Engineer: The target is a DUF2141 domain-containing protein from Alphaproteobacteria: MHLLPTIIVMSAMAAPAAGMAGDITVSIEGLRSDRGSVRVAVCPEDSFTKPSCPYTASVPATSAQVTVDDVPDGIYAVQAYHDENSDQKLNRRGLRPFEGLAFSNDAPMRFGPPRFPDAAVRVRGDGRITLNMRYYQ

The starting design is an 87-residue minibinder: QSFAQALLENLLELIRNFLARLARRARRRGGDGDEEADLLAAIDDIPPPDFTVEEFRRFIRRNARFFRDWPPEEIESWLRILEEARQ

Modelled complex:
Amino acid sequence: MHLLPTIIVMSAMAAPAAGMAGDITVSIEGLRSDRGSVRVAVCPEDSFTKPSCPYTASVPATSAQVTVDDVPDGIYAVQAYHDENSDQKLNRRGLRPFEGLAFSNDAPMRFGPPRFPDAAVRVRGDGRITLNMRYYQ
Amino acid sequence: QSFAQALLENLLELIRNFLARLARRARRRGGDGDEEADLLAAIDDIPPPDFTVEEFRRFIRRNARFFRDWPPEEIESWLRILEEARQ
Repeated sequence: MHLLPTIIVMSAMAAPAAGMAGDITVSIEGLRSDRGSVRVAVCPEDSFTKPSCPYTASVPATSAQVTVDDVPDGIYAVQAYHDENSDQKLNRRGLRPFEGLAFSNDAPMRFGPPRFPDAAVRVRGDGRITLNMRYYQ
Repeated sequence: QSFAQALLENLLELIRNFLARLARRARRRGGDGDEEADLLAAIDDIPPPDFTVEEFRRFIRRNARFFRDWPPEEIESWLRILEEARQ
């Protein structure tokens, strides 16, 4: 009568995996010059194309790779621009170099910004993505 | 310079190229000199890169007959980006 084992049912509620943020290596193709900077953002849907996009990095345009640190798992649009005038004051009046733009999935910009679904990529841990810089002149 | 400013400058260039194509088409037709002149005036009416939301809306309204095929929701998304960037 001493040998009735108590069955302990452990409900392991899996703690959500501590938000492992991964680093996203963004490779840029099609830079027309090595002037200025390349600026990259990894944006959730609610901040895509907006200044509020939280995961950003920039490098000199002499580099074709940009690493964006600490991006949680999720669905993002990746955007970049070639800021050829990053060392110069804003042009107040005249023509200035037309800045290049890039979006994940080569998402089209026909009459406005790409739609998020067209640019959406899944980020899970560390990742790599290639963007194609476009100059719309 | 910001990403939003780069997007807005790209929008102006898309518009300029679109109107220029329409103007070239109107010139080739030969019989509509008023349309070509109106398109060249629309190109001159394109706001400068530091435009306000109101300046862009006015430009679209004044030239609305050339933008009938443009989706209004896409134009409005550009204006939202401008408003947020200029606050």

Where do they meet?

Analyst: Binder helix 1 lies against target strand residues Tyr81, Leu101 and Phe103 and reaches Tyr136. Helix 4 and the loop before it meet the target loop from Met109 to Pro113. All structures and binding outcomes here are computer predictions, not measurements. Each mutant is built on and compared with the baseline, the best binder so far.

Engineer: Could E13V give the binder a tighter hold?

Analyst: Yes, a tighter predicted hold. This helix 1 valine keeps glutamate's contacts with target Phe98 and Gln137 and adds Tyr136, so a nonpolar side chain may suit these aromatic neighbors. Binder Glu84 also gains a salt bridge to target Lys50. The baseline takes E13V.

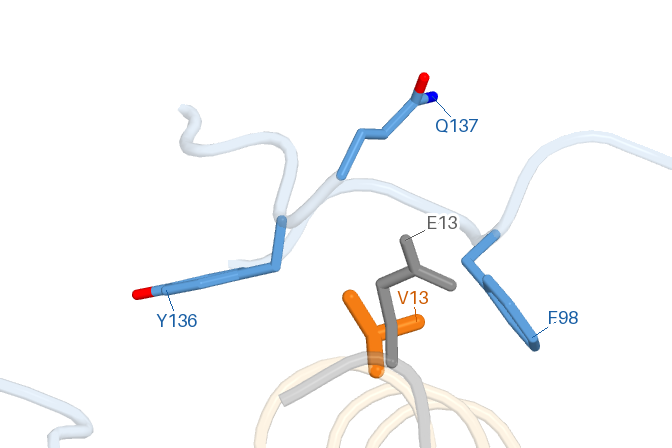
E13V, with the old side chain gray, the new one orange, and target Phe98, Tyr136 and Gln137 blue. These views use one predicted model apiece and draw its polar contacts as dashes; only those that persist from model to model count as bonds in the text.

Engineer: What does E74Q do to affinity?

Analyst: It leaves predicted affinity about the same. In helix 4, glutamine still rests against target Phe111 and adds a hydrogen bond to the Gly112 backbone, without evident benefit. The change is not kept.

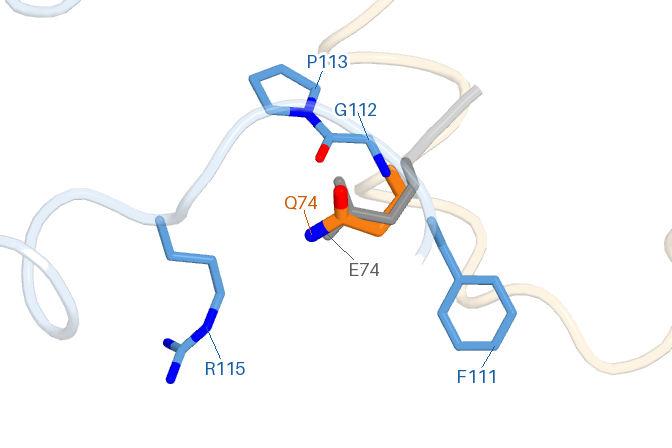
E74Q beside target Phe111, Gly112, Pro113 and Arg115.

Engineer: Does N10L with P48L hurt binding?

Analyst: Yes, predicted binding suffers badly. Binder Asn10, in helix 1, contacts target Leu101 and Tyr136 and hydrogen-bonds to the Glu99 backbone, while the binder's loop residue Pro48 has no consistent contact. The mutant cannot be placed reliably on the target, and neither change can be singled out.

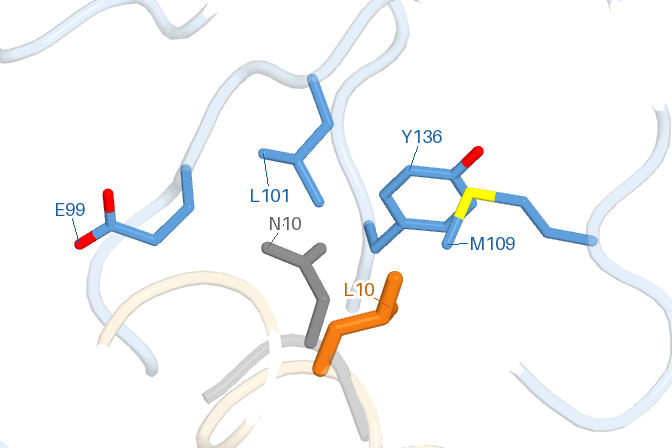
N10L among target Glu99, Leu101, Met109 and Tyr136.

Engineer: Following N10A, how does the binder compare with the baseline?

Analyst: It is predicted to bind far better. Alanine keeps target Tyr136 but gives up Leu101 and the hydrogen bond, and binder Glu9 and Val13 lose target Phe98. Those losses don't explain the gain. Perhaps alanine's small size and preference for helices help. N10A is carried forward.

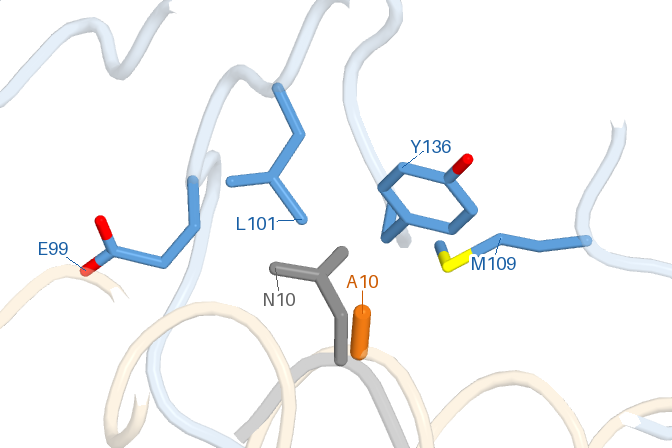
N10A among target Glu99, Leu101, Met109 and Tyr136.

Engineer: Could D69E tighten the hold?

Analyst: No, the modelled hold stays similar. Either acidic side chain at this loop position only grazes target Phe111. The baseline stands.

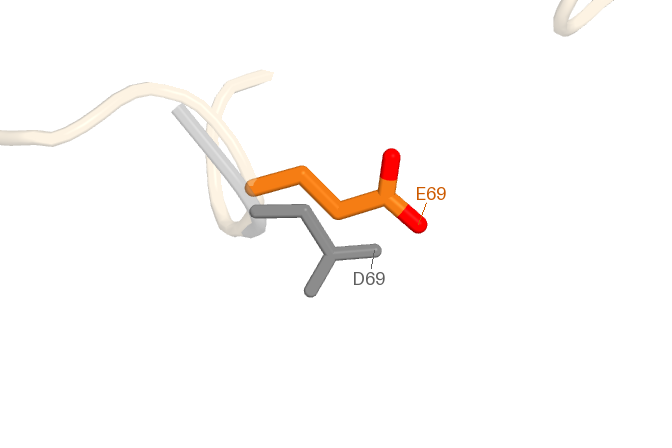
D69E, with no target residue near enough to draw.

Engineer: What do Q1K and W70F do to affinity?

Analyst: They sharply reduce predicted affinity. At the binder's tip, lysine replaces glancing contacts with a backbone hydrogen bond to target Tyr81 and a salt bridge to Glu99, but sits near the target's positive Arg96. Binder Phe70, in a loop, still touches target Phe111 but lacks tryptophan's hydrogen bond to that backbone. Either change could be responsible, and both are dropped.

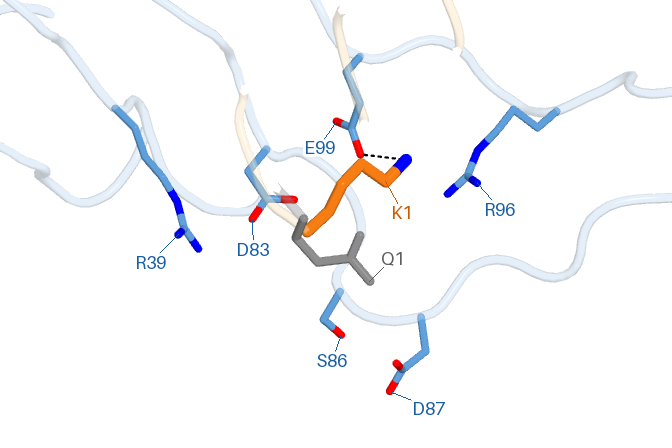
Q1K near target Asp83, Arg96 and Glu99.

Engineer: Does V53A with E74S hurt binding?

Analyst: No, it is predicted to help. Binder position 53, in helix 3, has no lasting target contact either way. Serine at 74 keeps target Phe111 but loses Gly112, and binder Trp70 loses its hydrogen bond to target Phe111. The contacts don't account for the gain or show which change earns it. Both join the baseline.

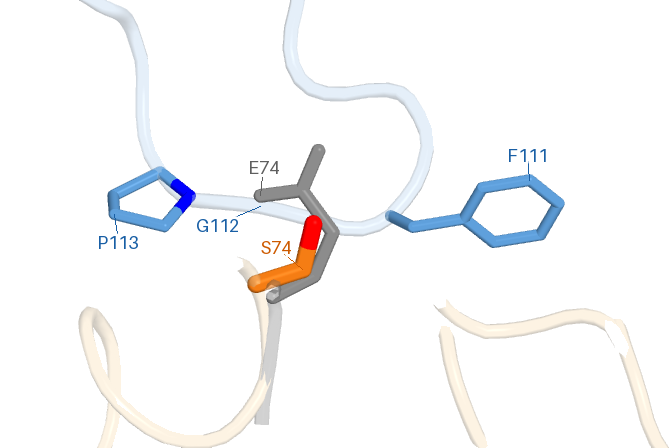
E74S beside target Phe111, Gly112 and Pro113.

Engineer: How does the F3L mutant compare with the baseline?

Analyst: It is expected to bind comparably. In helix 1, leucine retains target Thr49, Gln79, Tyr81 and Leu101 but loses Ala80 and Phe103. Binder Leu7 picks up target Phe103 and Pro114, which may compensate. The baseline keeps Phe3.

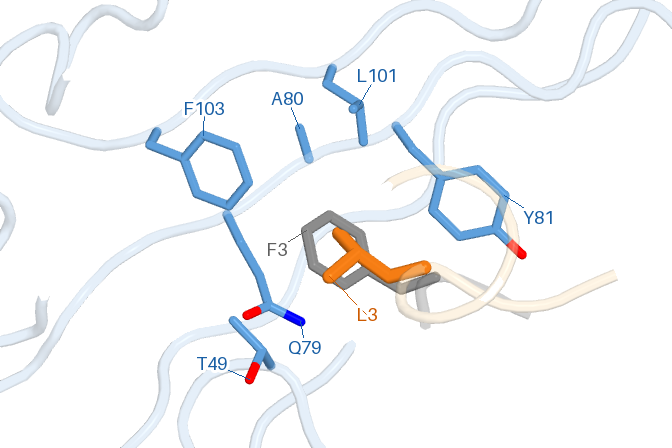
F3L among target Thr49, Gln79, Tyr81, Leu101 and Phe103.

Engineer: Could A4K with P71K give a tighter hold?

Analyst: No, the predicted hold is looser. Alanine at helix 1 position 4 only brushes target Thr49, and lysine does little more. Lysine at 71 loses the loop proline's contact with target Phe111. Elsewhere, binder Phe18 gains that partner, while binder Gln1 loses its hydrogen bond to target Tyr81. Removing proline may loosen the loop, but its effect isn't isolated.

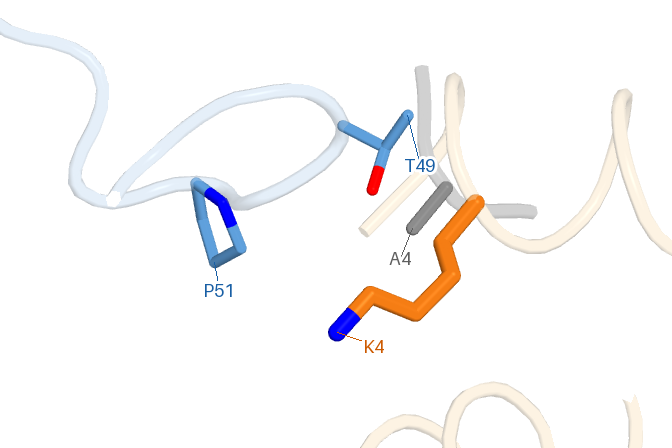
A4K near target Thr49 and Pro51.

Engineer: What does I81W do to affinity?

Analyst: It greatly reduces computed affinity. Tryptophan keeps the helix 4 isoleucine's contact with target Pro113 and adds hydrogen bonds to Thr49, but binder Ser77 loses target Pro113. The bulky ring may disturb how the helix sits, outweighing the new bonds.

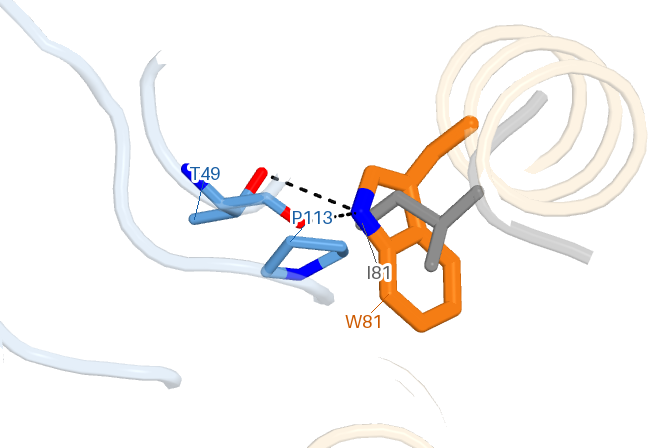
I81W with target Thr49 and Pro113.

Engineer: Does E84H hurt binding?

Analyst: No, predicted binding is essentially unchanged. Histidine in helix 4 still lies against target Lys50 without the salt bridge, suggesting that the charge pair adds little. The baseline keeps Glu84.

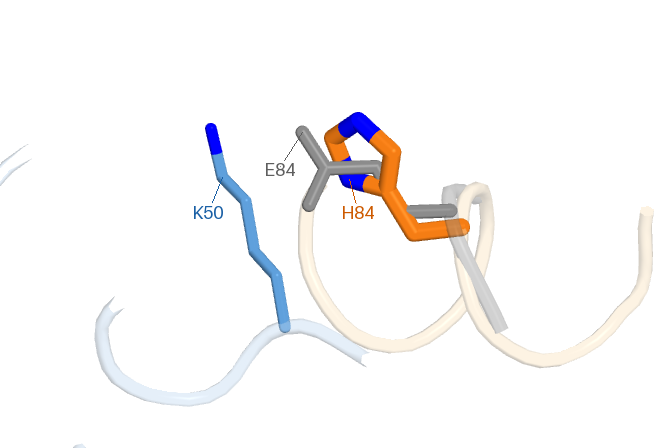
E84H beside target Lys50.

Engineer: Following L7V and W70F, how does the binder compare?

Analyst: It is predicted to bind far worse than the baseline. In helix 1, valine trades target Thr49 and Met109 for Leu101 and Pro113. Binder position 70 keeps target Phe111, but binder Trp78 loses its packing against target Gly112 and Pro113. Both mutants containing W70F fare badly, which casts suspicion on it, though it never appears alone.

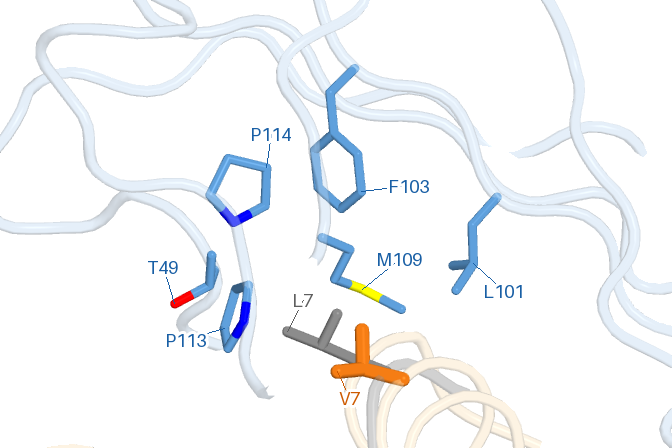
L7V among target Thr49, Leu101, Met109 and Pro113.

Engineer: Could F3Y with W78L tighten the hold?

Analyst: No, the modelled hold is much looser, and the binder shifts. Tyrosine loses target Ala80, Tyr81, Leu101 and Phe103 while gaining Ala41. In helix 4, leucine keeps none of tryptophan's contacts with target Met109, Gly112 and Pro113, nor its hydrogen bond to the Phe111 backbone. Two likely anchors change at once, so the blame can't be divided.

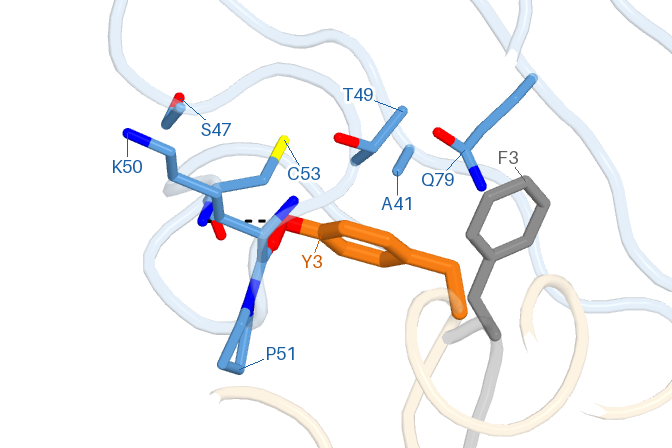
F3Y near target Ala41, Thr49 and Gln79.

Engineer: What does E9D do to affinity?

Analyst: Predicted affinity stays about level. Glutamate in helix 1 only skims target Glu99. Aspartate forms a salt bridge with target Arg96 but sits close to that negative Glu99, so attraction and repulsion may cancel. The change is not kept.

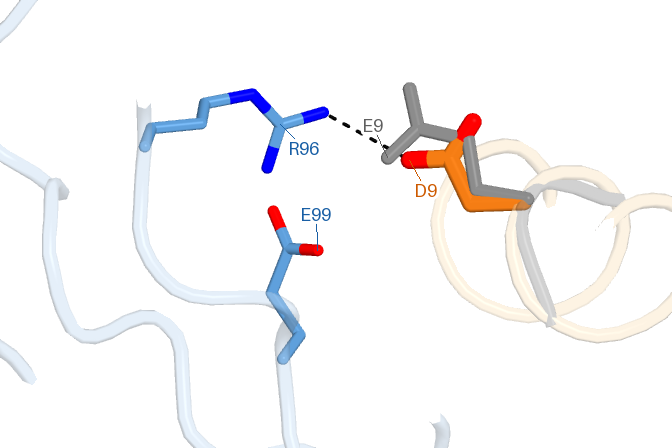
E9D with target Arg96 and Glu99.

Engineer: Does E84L hurt binding?

Analyst: No, computed binding is much the same. Like histidine, leucine touches target Lys50 without a salt bridge, again suggesting that the charge is dispensable. The baseline stands.

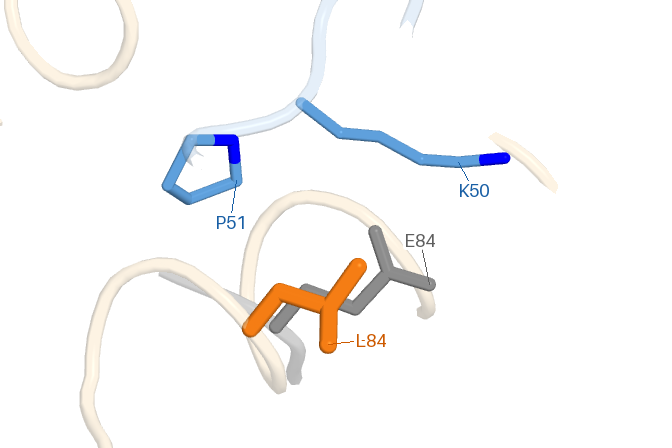
E84L beside target Lys50 and Pro51.

Engineer: How does A10W compare with the baseline?

Analyst: It is expected to bind worse. Alanine touches only target Tyr136, and tryptophan adds Leu101, Met109 and Arg134. However, binder Leu14 loses target Tyr136, so the ring may gain its contacts by crowding its neighbors.

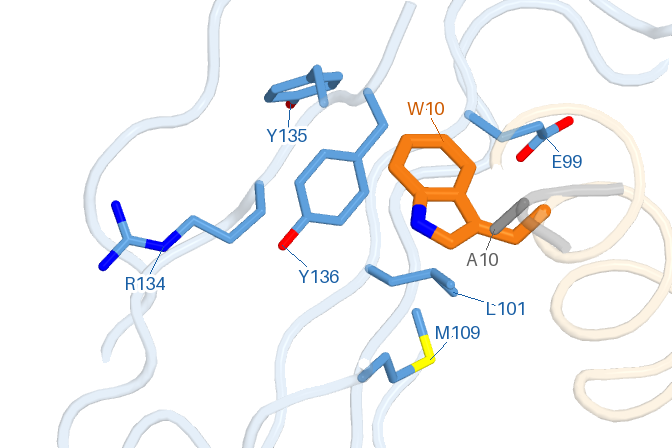
A10W among target Leu101, Met109, Arg134 and Tyr136.

Engineer: Could E9G give a tighter hold?

Analyst: No, the predicted hold stays similar. Glycine gives up only a faint contact with target Glu99, consistent with a minor role for this side chain. The baseline keeps Glu9.

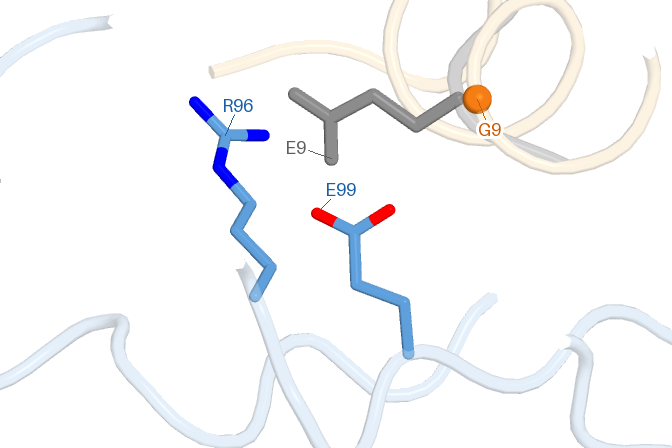
E9G with target Arg96 and Glu99.

Engineer: What does L7Y do to affinity?

Analyst: It cuts predicted affinity steeply. Tyrosine keeps target Thr49 and Met109, adds Phe103 and Pro114, and hydrogen-bonds to Gln79. But binder Phe3 loses target Thr49, Leu101 and Phe103, suggesting that the two binder rings compete for space.

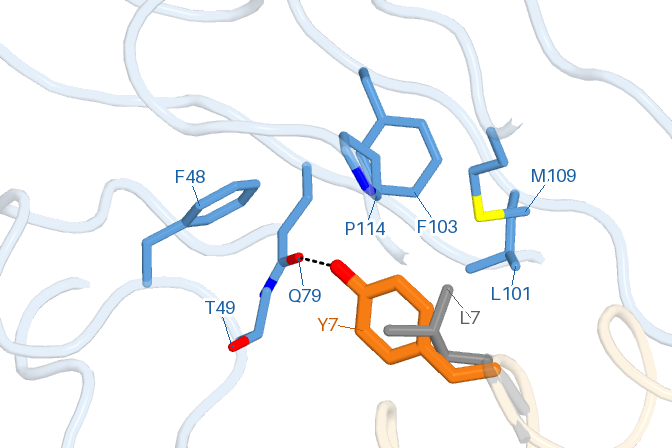
L7Y among target Thr49, Gln79, Phe103, Met109 and Pro114.

Engineer: Which design is best overall?

Analyst: The one carrying N10A, E13V, V53A and E74S, predicted to bind far better than the start: QSFAQALLEALLVLIRNFLARLARRARRRGGDGDEEADLLAAIDDIPPPDFTAEEFRRFIRRNARFFRDWPPESIESWLRILEEARQ

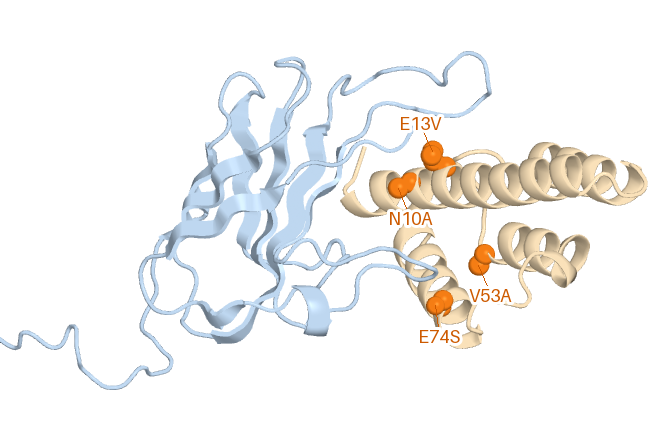
The final complex, with the target pale blue, the binder pale orange and the changed side chains as orange spheres.

Engineer: What does this target want from a binder?

Analyst: The predictions favor two largely nonpolar patches. On binder helix 1, they favor phenylalanine or leucine at 3 against the target's strands, leucine at 7, and a small alanine at 10 with valine at 13 beside target Tyr136. Against the target loop from Met109 to Pro113, they favor keeping binder Ile81 and probably Trp70, Pro71 and Trp78, though those three change only in pairs with other positions.

Binder positions 9, 69 and 84 tolerate the replacements tried. The clearest thing to avoid is a large aromatic at 7, 10 or 81, where added contacts come with weaker predicted binding.